# Designing a minibinder for a DUF6086 family protein

A tryptophan set in a helix is the landmark of this site on the target, a DUF6086 family protein from Actinocorallia. The binder is a 73-residue miniprotein. All structures and effects here come from computation, with none measured by experiment.

Target sequence: MTWPADRIRWISVYFEHQGKTLWNPSTGLGRWYAALADAAAEVVQAPTGLTANDDDTYTVDLTALQVFTEKLRRSFFRTQNPLVHALIEAPLLISLVMLERGGIEPAPATEREAALLNKLEEYSRHMVAEP

Starting binder: SSRRERLERAIELAKAVRNPKAAMFVRSMADPFEEFLEEEEDGDDEDDEDEELILRFFDAFSDPLEEFDWDDD

The two are predicted to dock like this:
């Protein structure tokens, strides 16, 4: 079964787990997220769980992404540096939304974490996932 | 200066993004780098992890912006 909708995939990318789309951003935004995640992975010394495929998709290993995201969350709250906080926020929250959509709920927010994690709903609202 | 020029161009491209769904994410990253350029102060003694994150994010932010179509309308 083929239909014209397959050609739209050239201007967007798909983050998928076992056939389920977790996030369908524009190509630029999606590749940018993946590049930021890879950069963070070098610092937190954990693989992102993201594998770029030749067909504008990323396969998401949710177990690996969960570990990576937990380490990134710890890095956020280990420092008071406002530049680091602003830089980590998007990669962290995007990863948390994808984990939640994959059935992995984030650890409950502590009081210190509440301000950041309250933004998850806003991020999710802007993170299109093709039905 | 080459690093600064790339960052300035990346910030300019990010500010031109019109898709409101992408613009929130791109601006959330561009604004901190723009602030970094304007301050250029070494009064903050970054620990090594913070400094490494900043520099790696700078490269990751700057390099893809020139190659990608950020709008998908």
């Amino acid at each position: 079964m083929t239909w014209p909708a397959d050609r739209i995939r050239w201007i967007s990318v798909y983050f998928e787990h076992q056939g389920k789309t977790l996030w369908n951003p524009s190509t630029g935004l999606g590749r940018w997220y993946a590049a930021l995640a890879d950069a963070a992975a070098e610092v937190v010394q954990a693989p992102t769980g993201l594998t770029a495929n030749d067909d504008d998709t990323y396969t998401v290993d949710l177990t690996a992404l969960q570990v990576f995201t937990e380490k990134l969350r710890r890095s956020f709250f280990r420092t008071q540096n406002p530049l680091v906080h602003a830089l980590i926020e998007a990669p962290l929250l995007i990863s948390l939304v994808m984990l939640e959509r994959g059935g992995i709920e984030p650890a409950p927010a502590t009081e210190r974490e509440a301000a950041l994690l309250n933004k998850l709903e806003e991020y999710s609202r802007h993170m299109v996932a093709e039905p | 200066s080459s690093r600064r020029e790339r960052l300035e161009r990346a910030i300019e491209l990010a500010k031109a993004v019109r898709n409101p769904k992408a613009a929130m994410f791109v601006r959330s990253m561009a604004d901190p780098f723009e602030e970094f350029l304007e301050e250029e102060e070494d009064g903050d003694d970054e620990d090594d992890e913070d400094e490494e994150l900043i520099l790696r994010f700078f490269d990751a932010f700057s390099d893809p912006l020139e190659e990608f179509d950020w709008d998908d309308d």

Each trial edits the parent sequence, meaning the best design so far. Edited residues are always the binder's.

Trial 1. Q: The starting binder has no reliable pose, so loop residue E46 and R56 in helix 3 have no known partners. If built, would E46S+R56M be expected to bind better than the parent sequence? A: Probably not; it would fall short. It also lacks a reliable pose, so contacts offer no explanation.

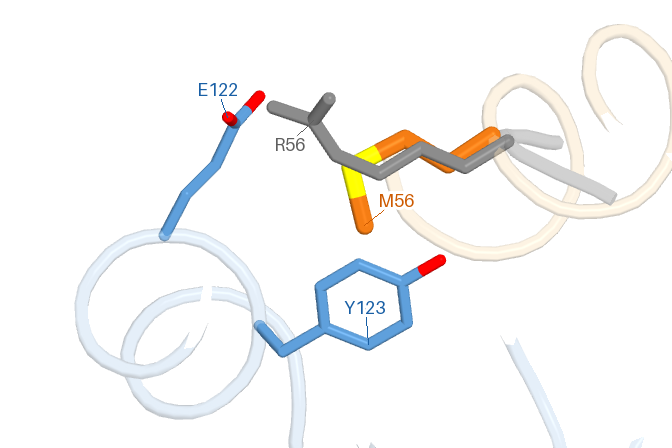
R56M near target E122 and Y123, with the old binder overlaid on the new pose, the old side chain gray, the new one orange and target residues blue. These views use one predicted model apiece and draw its polar contacts as dashes; the discussion ignores those that don't recur across predictions.

Trial 2. Q: E52D+I54W shortens an acid and enlarges a hydrophobic residue in helix 3, neither with established contacts. Is the predicted effect beneficial, detrimental or neutral? A: Detrimental. The binder's placement stays uncertain, leaving the cause open.

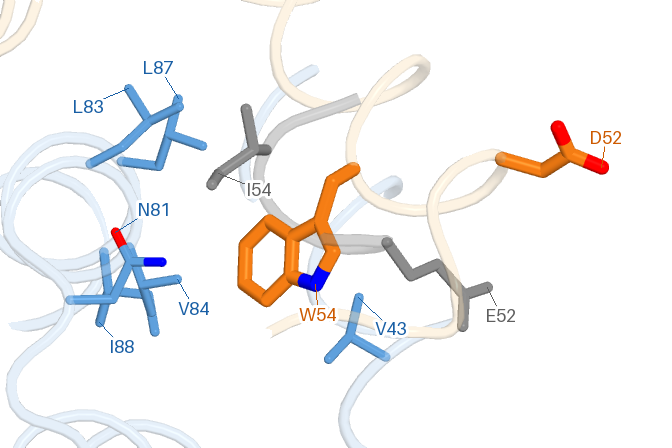
I54W+E52D with target V43, L83, V84 and L87.

Trial 3. Q: Real talk, is M24R+D72L, in helix 2 and the tail with no known partners, bad news for binding? A: Yes, predicted binding suffers. One edit adds a charge and the other removes one, but there is no dependable interface to interpret.

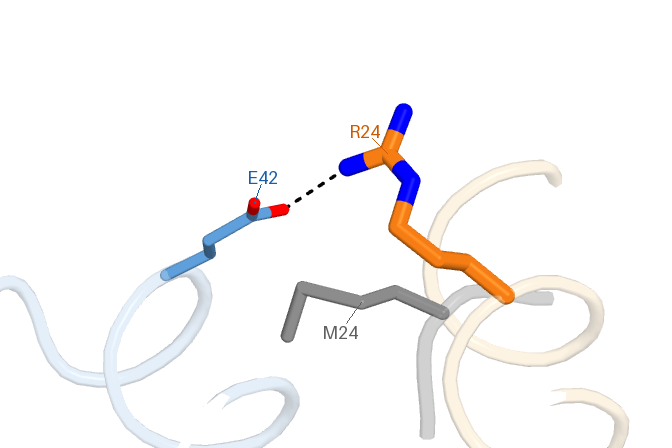
M24R near target E42, with the old binder overlaid on the new pose.

Trial 4. Q: Would E46I+W70T, at two loop positions still without assigned contacts, beat the parent sequence in predicted binding? A: Probably not; they would be about even. Neither docks convincingly, and the starting binder remains the parent sequence.

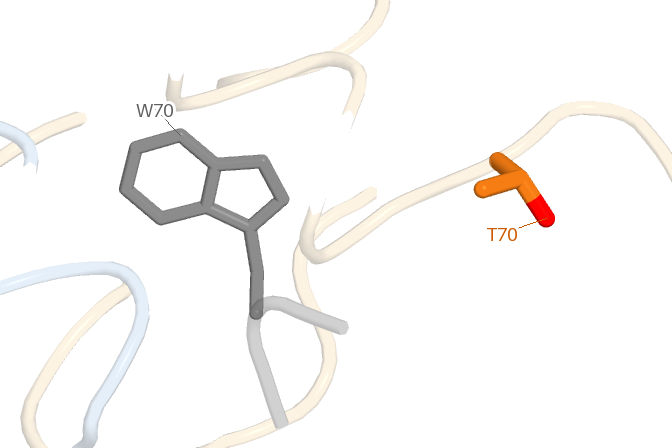
W70T, with the old binder overlaid on the new pose and no target residue close enough to draw.

Trial 5. Q: F25L+F57L replaces phenylalanines in helices 2 and 3, whose partners are unknown. Which label fits the prediction: beneficial, detrimental or neutral? A: Beneficial, by a wide margin, and both edits carry forward. A well-defined pose appears. L25 nestles among target W23, L29, I94, Y123 and H126, while L57 meets target A39, A40 and L87. Leucine may fit where a rigid ring cannot, though the two edits share the credit.

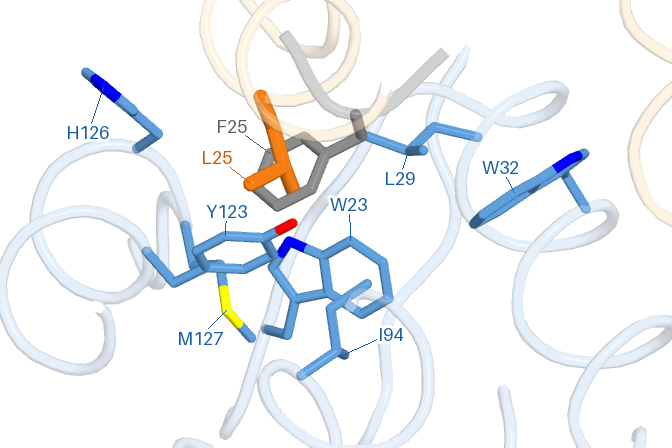
F25L with target W23, L29, I94, Y123 and H126.

Trial 6. Q: Loop residue D47 grazes target R78, and F58 in helix 3 grazes target L87. Is D47P+F58D bad news? A: Yes, predicted binding suffers badly, and the pose becomes unreliable. Aspartate may be costly beside a leucine, or proline may constrain the loop.

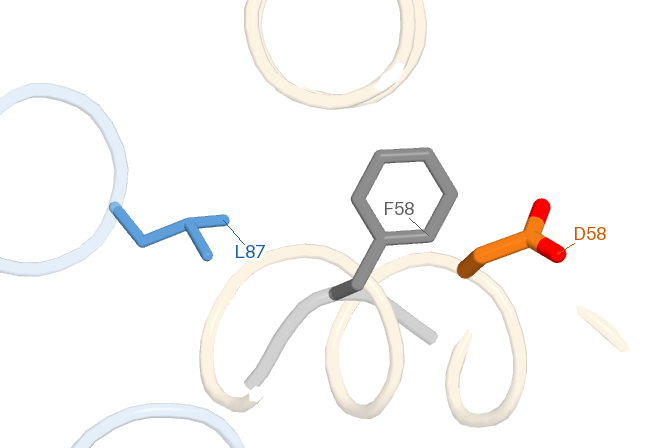
F58D beside target L87, overlaid on the earlier pose.

Trial 7. Q: F36 in helix 2 rests on target P82 and L83, while D73 at the tail's end brushes target W10. Would F36M+D73L be expected to bind better? A: Probably not; it would fall far short. No clear pose survives. Losing the ring's broad surface could be responsible, as could losing the tail's polar side chain.

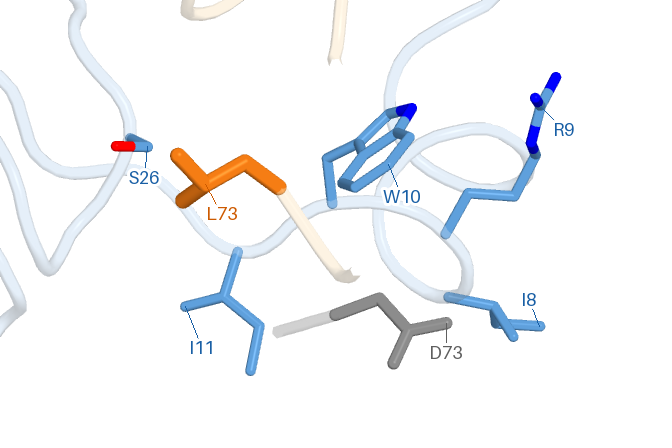
D73L near target R9, W10 and S26, overlaid on the earlier pose.

Trial 8. Q: In helix 3, R56 forms a salt bridge with target E42 and lies against target V43, while P64 touches target W32. Is R56V+P64Q predicted to be beneficial, detrimental or neutral? A: Beneficial, and both edits are kept. V56 covers target A39 and V43, and Q64 reaches target W32 and A35. Binder N19 also gains a hydrogen bond to the backbone of target I11, though binder I54 and A60 each lose a contact. Compact nonpolar packing and a helix freed of proline plausibly outweigh the salt bridge.

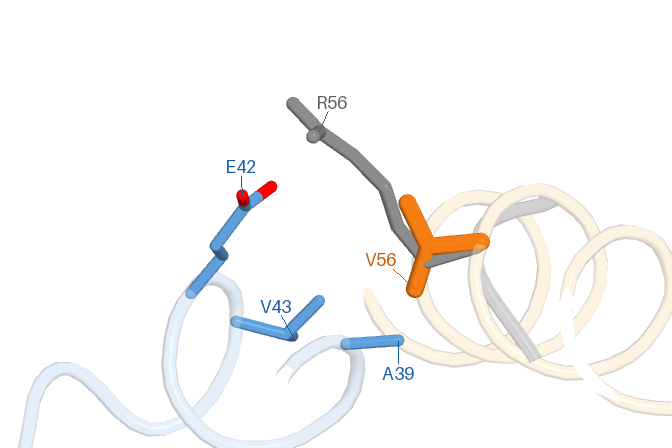
R56V with target A39, E42 and V43.

Trial 9. Q: L25 sits among target L29, I94, Y123 and H126, and F61 in helix 3 lies on target W32 and L87. Does L25V+F61N spell trouble? A: Yes, predicted binding drops steeply, with no trustworthy pose. Valine may be too short for the pocket, and asparagine too polar for its neighbors.

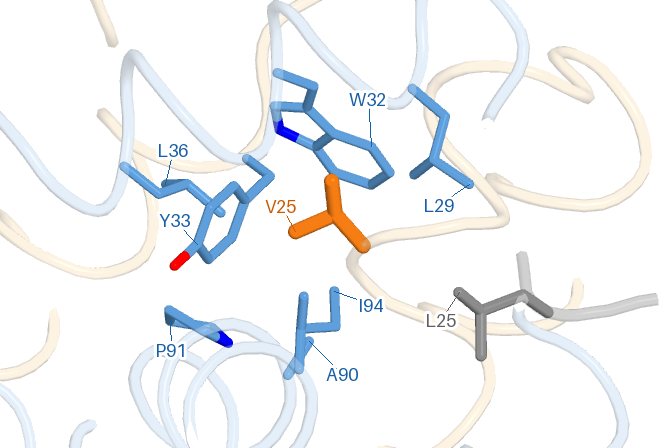
L25V with target L29, W32 and I94, overlaid on the earlier pose.

Trial 10. Q: Loop residue E39 skims target P82, and F61 contacts target W32 and L87. Would E39H+F61I outdo the parent sequence in predicted binding? A: Probably not; it would fall short. H39 finds no steady partner, I61 touches target W32 and L36, and binder N19 loses its hold on target I11 and S26. Isoleucine's branching may shift the binder, but E39H could also contribute.

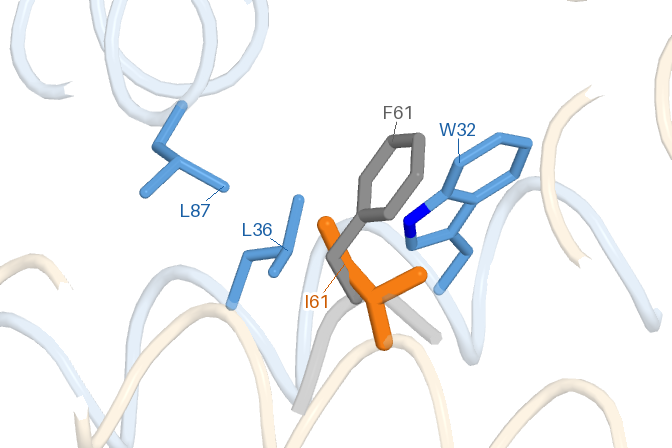
F61I with target W32, L36 and L87.

Trial 11. Q: In helix 3, L57 fits among target L36, A39, A40, L87 and I88, while A60 lightly meets target A35, L36 and A39. Is L57F+A60N modelled as beneficial, detrimental or neutral? A: Strongly detrimental. F57 keeps its partners except A39, N60 gains none, and binder N19 loses target W10, I11 and S26. Extra bulk may tilt the binder, consistent with the gain in trial 5, when this ring was removed.

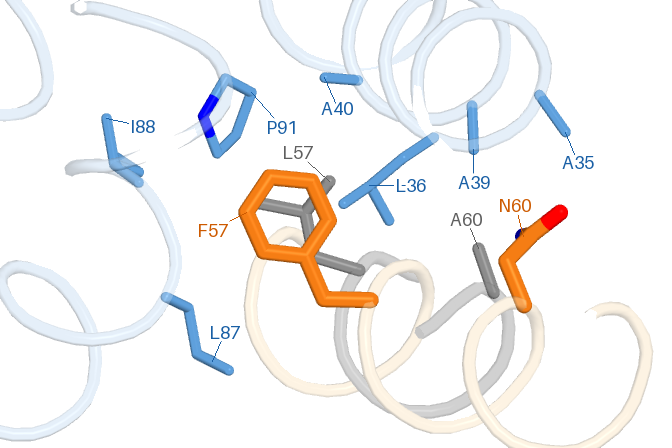
L57F+A60N with target L36, A39, A40, L87 and I88.

Trial 12. Q: Loop residue A22 touches target L29, and F33 in helix 2 covers target A86 and L87. Honestly, does A22W+F33I hurt? A: Yes, predicted binding is far weaker and the placement becomes uncertain. Tryptophan probably crowds a spot suited to alanine, and isoleucine may replace the ring poorly.

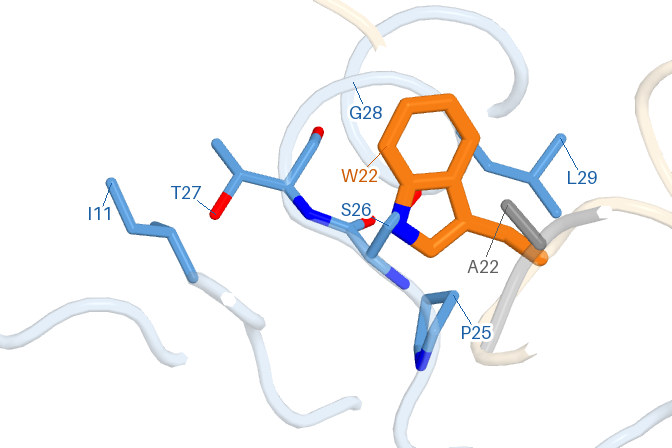
A22W near target S26, G28 and L29, overlaid on the earlier pose.

Trial 13. Q: I54 in helix 3 contacts target L83 and V84, while F61 contacts target W32 and L87. Would I54V+F61M be predicted to bind better? A: Most likely, yes, and it becomes the parent sequence. V54 touches target L83 and L87, and M61 keeps target W32. Binder A60 regains target L36, while binder L57 loses target A39. Flexible, unbranched methionine may settle against the tryptophan better than asparagine or isoleucine, although I54V could account for the gain.

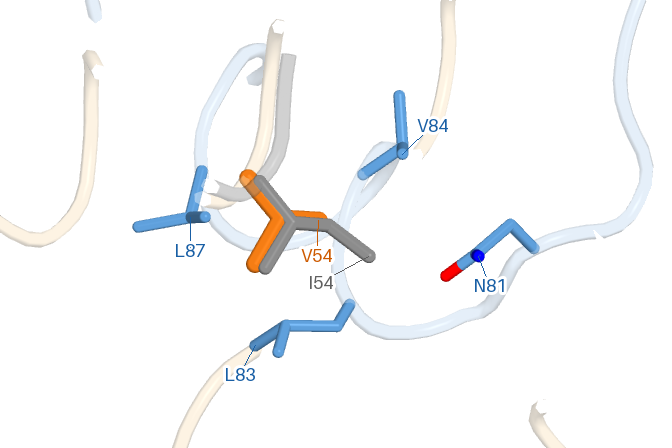
I54V with target L83, V84 and L87.

Trial 14. Q: F33 covers target A86 and L87, and F58 now covers target L83 and L87. Is F33L+F58V expected to be beneficial, detrimental or neutral? A: Heavily detrimental. L33 keeps both partners, but V58 loses L83. Binder Q64 picks up target R31, while binder N19 and P20 leave target W10. Smaller side chains probably cover the patch around L87 less fully.

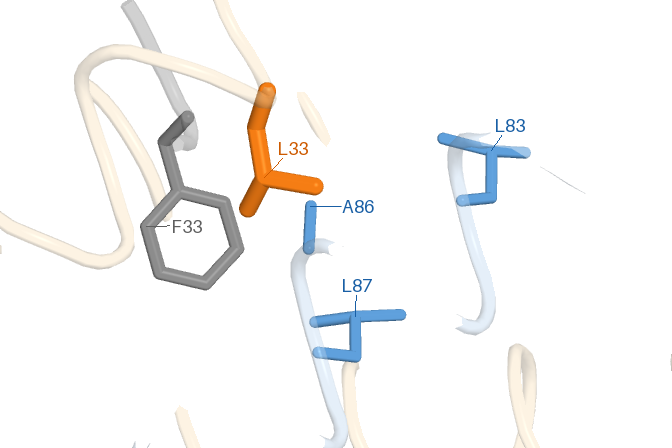
F33L with target L83, A86 and L87.

Trial 15. Q: In helix 2, S28 hydrogen-bonds to target E122, and M29 reaches target L29, W32, A90 and Y123. Is S28G+M29A bad news? A: Yes, predicted binding falls sharply and no firm pose remains. Losing the hydroxyl and emptying a hydrophobic pocket could both matter, and glycine may loosen the helix.

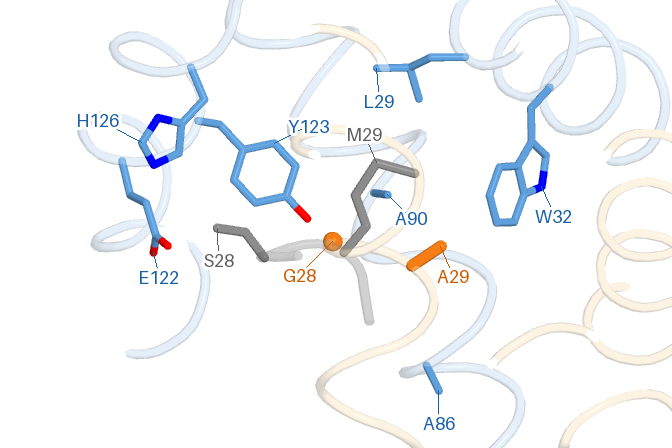
S28G+M29A with target L29, W32, E122 and Y123, overlaid on the earlier pose.

Trial 16. Q: R6 in helix 1 has no steady target partner, while F33 lies on target A86 and L87. Would R6H+F33L be expected to beat the parent sequence? A: Probably not; it would trail far behind, without a dependable pose. Suspicion falls on the lost ring, though R6H might disturb the binder's own fold.

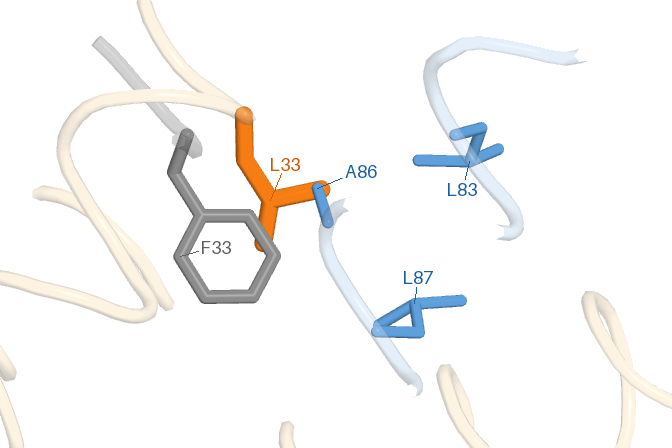
F33L with target L83, A86 and L87.

Trial 17. Q: Loop residue E46 leans on target N81, and F68 in the tail brushes target R31. Is the forecast for E46I+F68D beneficial, detrimental or neutral? A: Severely detrimental, and the pose is lost. These modest contacts hardly explain it. The tie with E46I in trial 4 says little, since that binder had no firm pose to lose.

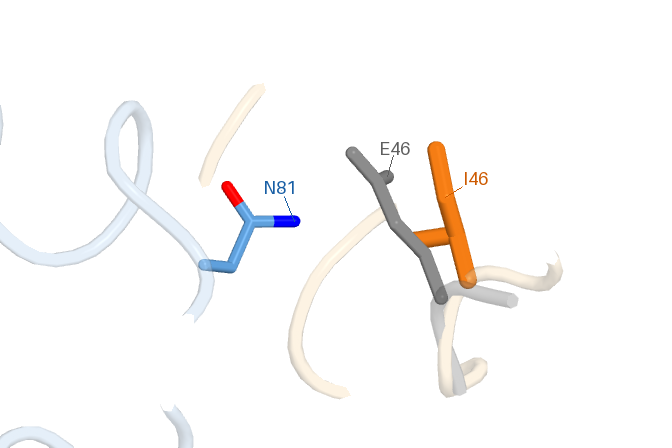
E46I beside target N81.

Trial 18. Q: S28G+F33L alters the serine bonded to target E122 and the ring on target A86 and L87. Is that bad news? A: Yes, predicted binding suffers greatly, with no settled pose. Every variant carrying either edit fares poorly, suggesting both residues matter, though neither is changed alone.

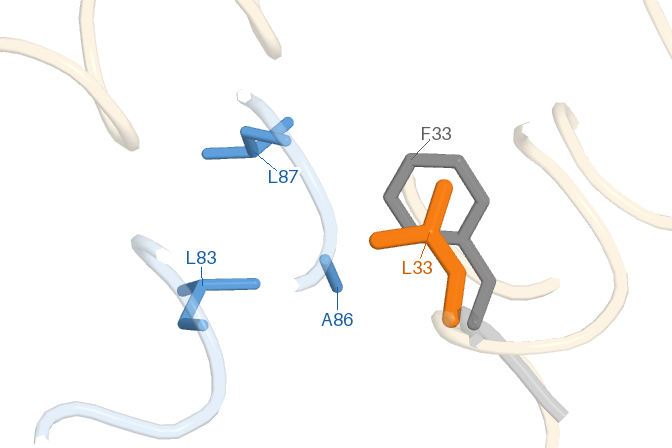
F33L with target L83, A86 and L87, overlaid on the earlier pose.

The best design comes from trial 13 and carries F25L+I54V+R56V+F57L+F61M+P64Q. It has a well-defined modelled interface and far better predicted binding than the start.

Final binder: SSRRERLERAIELAKAVRNPKAAMLVRSMADPFEEFLEEEEDGDDEDDEDEELVLVLFDAMSDQLEEFDWDDD

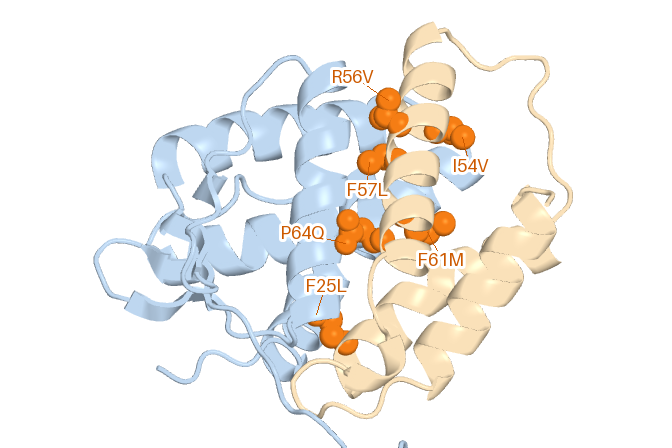
The final complex, with the target pale blue, the binder pale orange and side chains that differ from the start as orange spheres.

The predictions favor two binder helices with closely fitted hydrophobic side chains. On helix 2, that means leucine at 25 between target W23, L29 and Y123, a long methionine at 29 reaching target W32, and phenylalanines at 33 and 36 over the target stretch from P82 to L87. On helix 3, it means compact valines at 54 and 56, leucine at 57 against target L36, A40 and L87, phenylalanine at 58, and methionine at 61 with glutamine at 64 on target W32.

Polar contacts line the edges: binder K21 bonds to target S12 and N24, binder S28 to target E122, binder E49 and D50 to target S75 and T79, and binder D73 to target S26 and G28.

Because the edits come in pairs, single-position lessons remain inferences. The predictions argue against large rings at binder 22 and 57, smaller side chains at 25, 28, 29, 33 and 58, and polar replacements at 58, 60 and 61.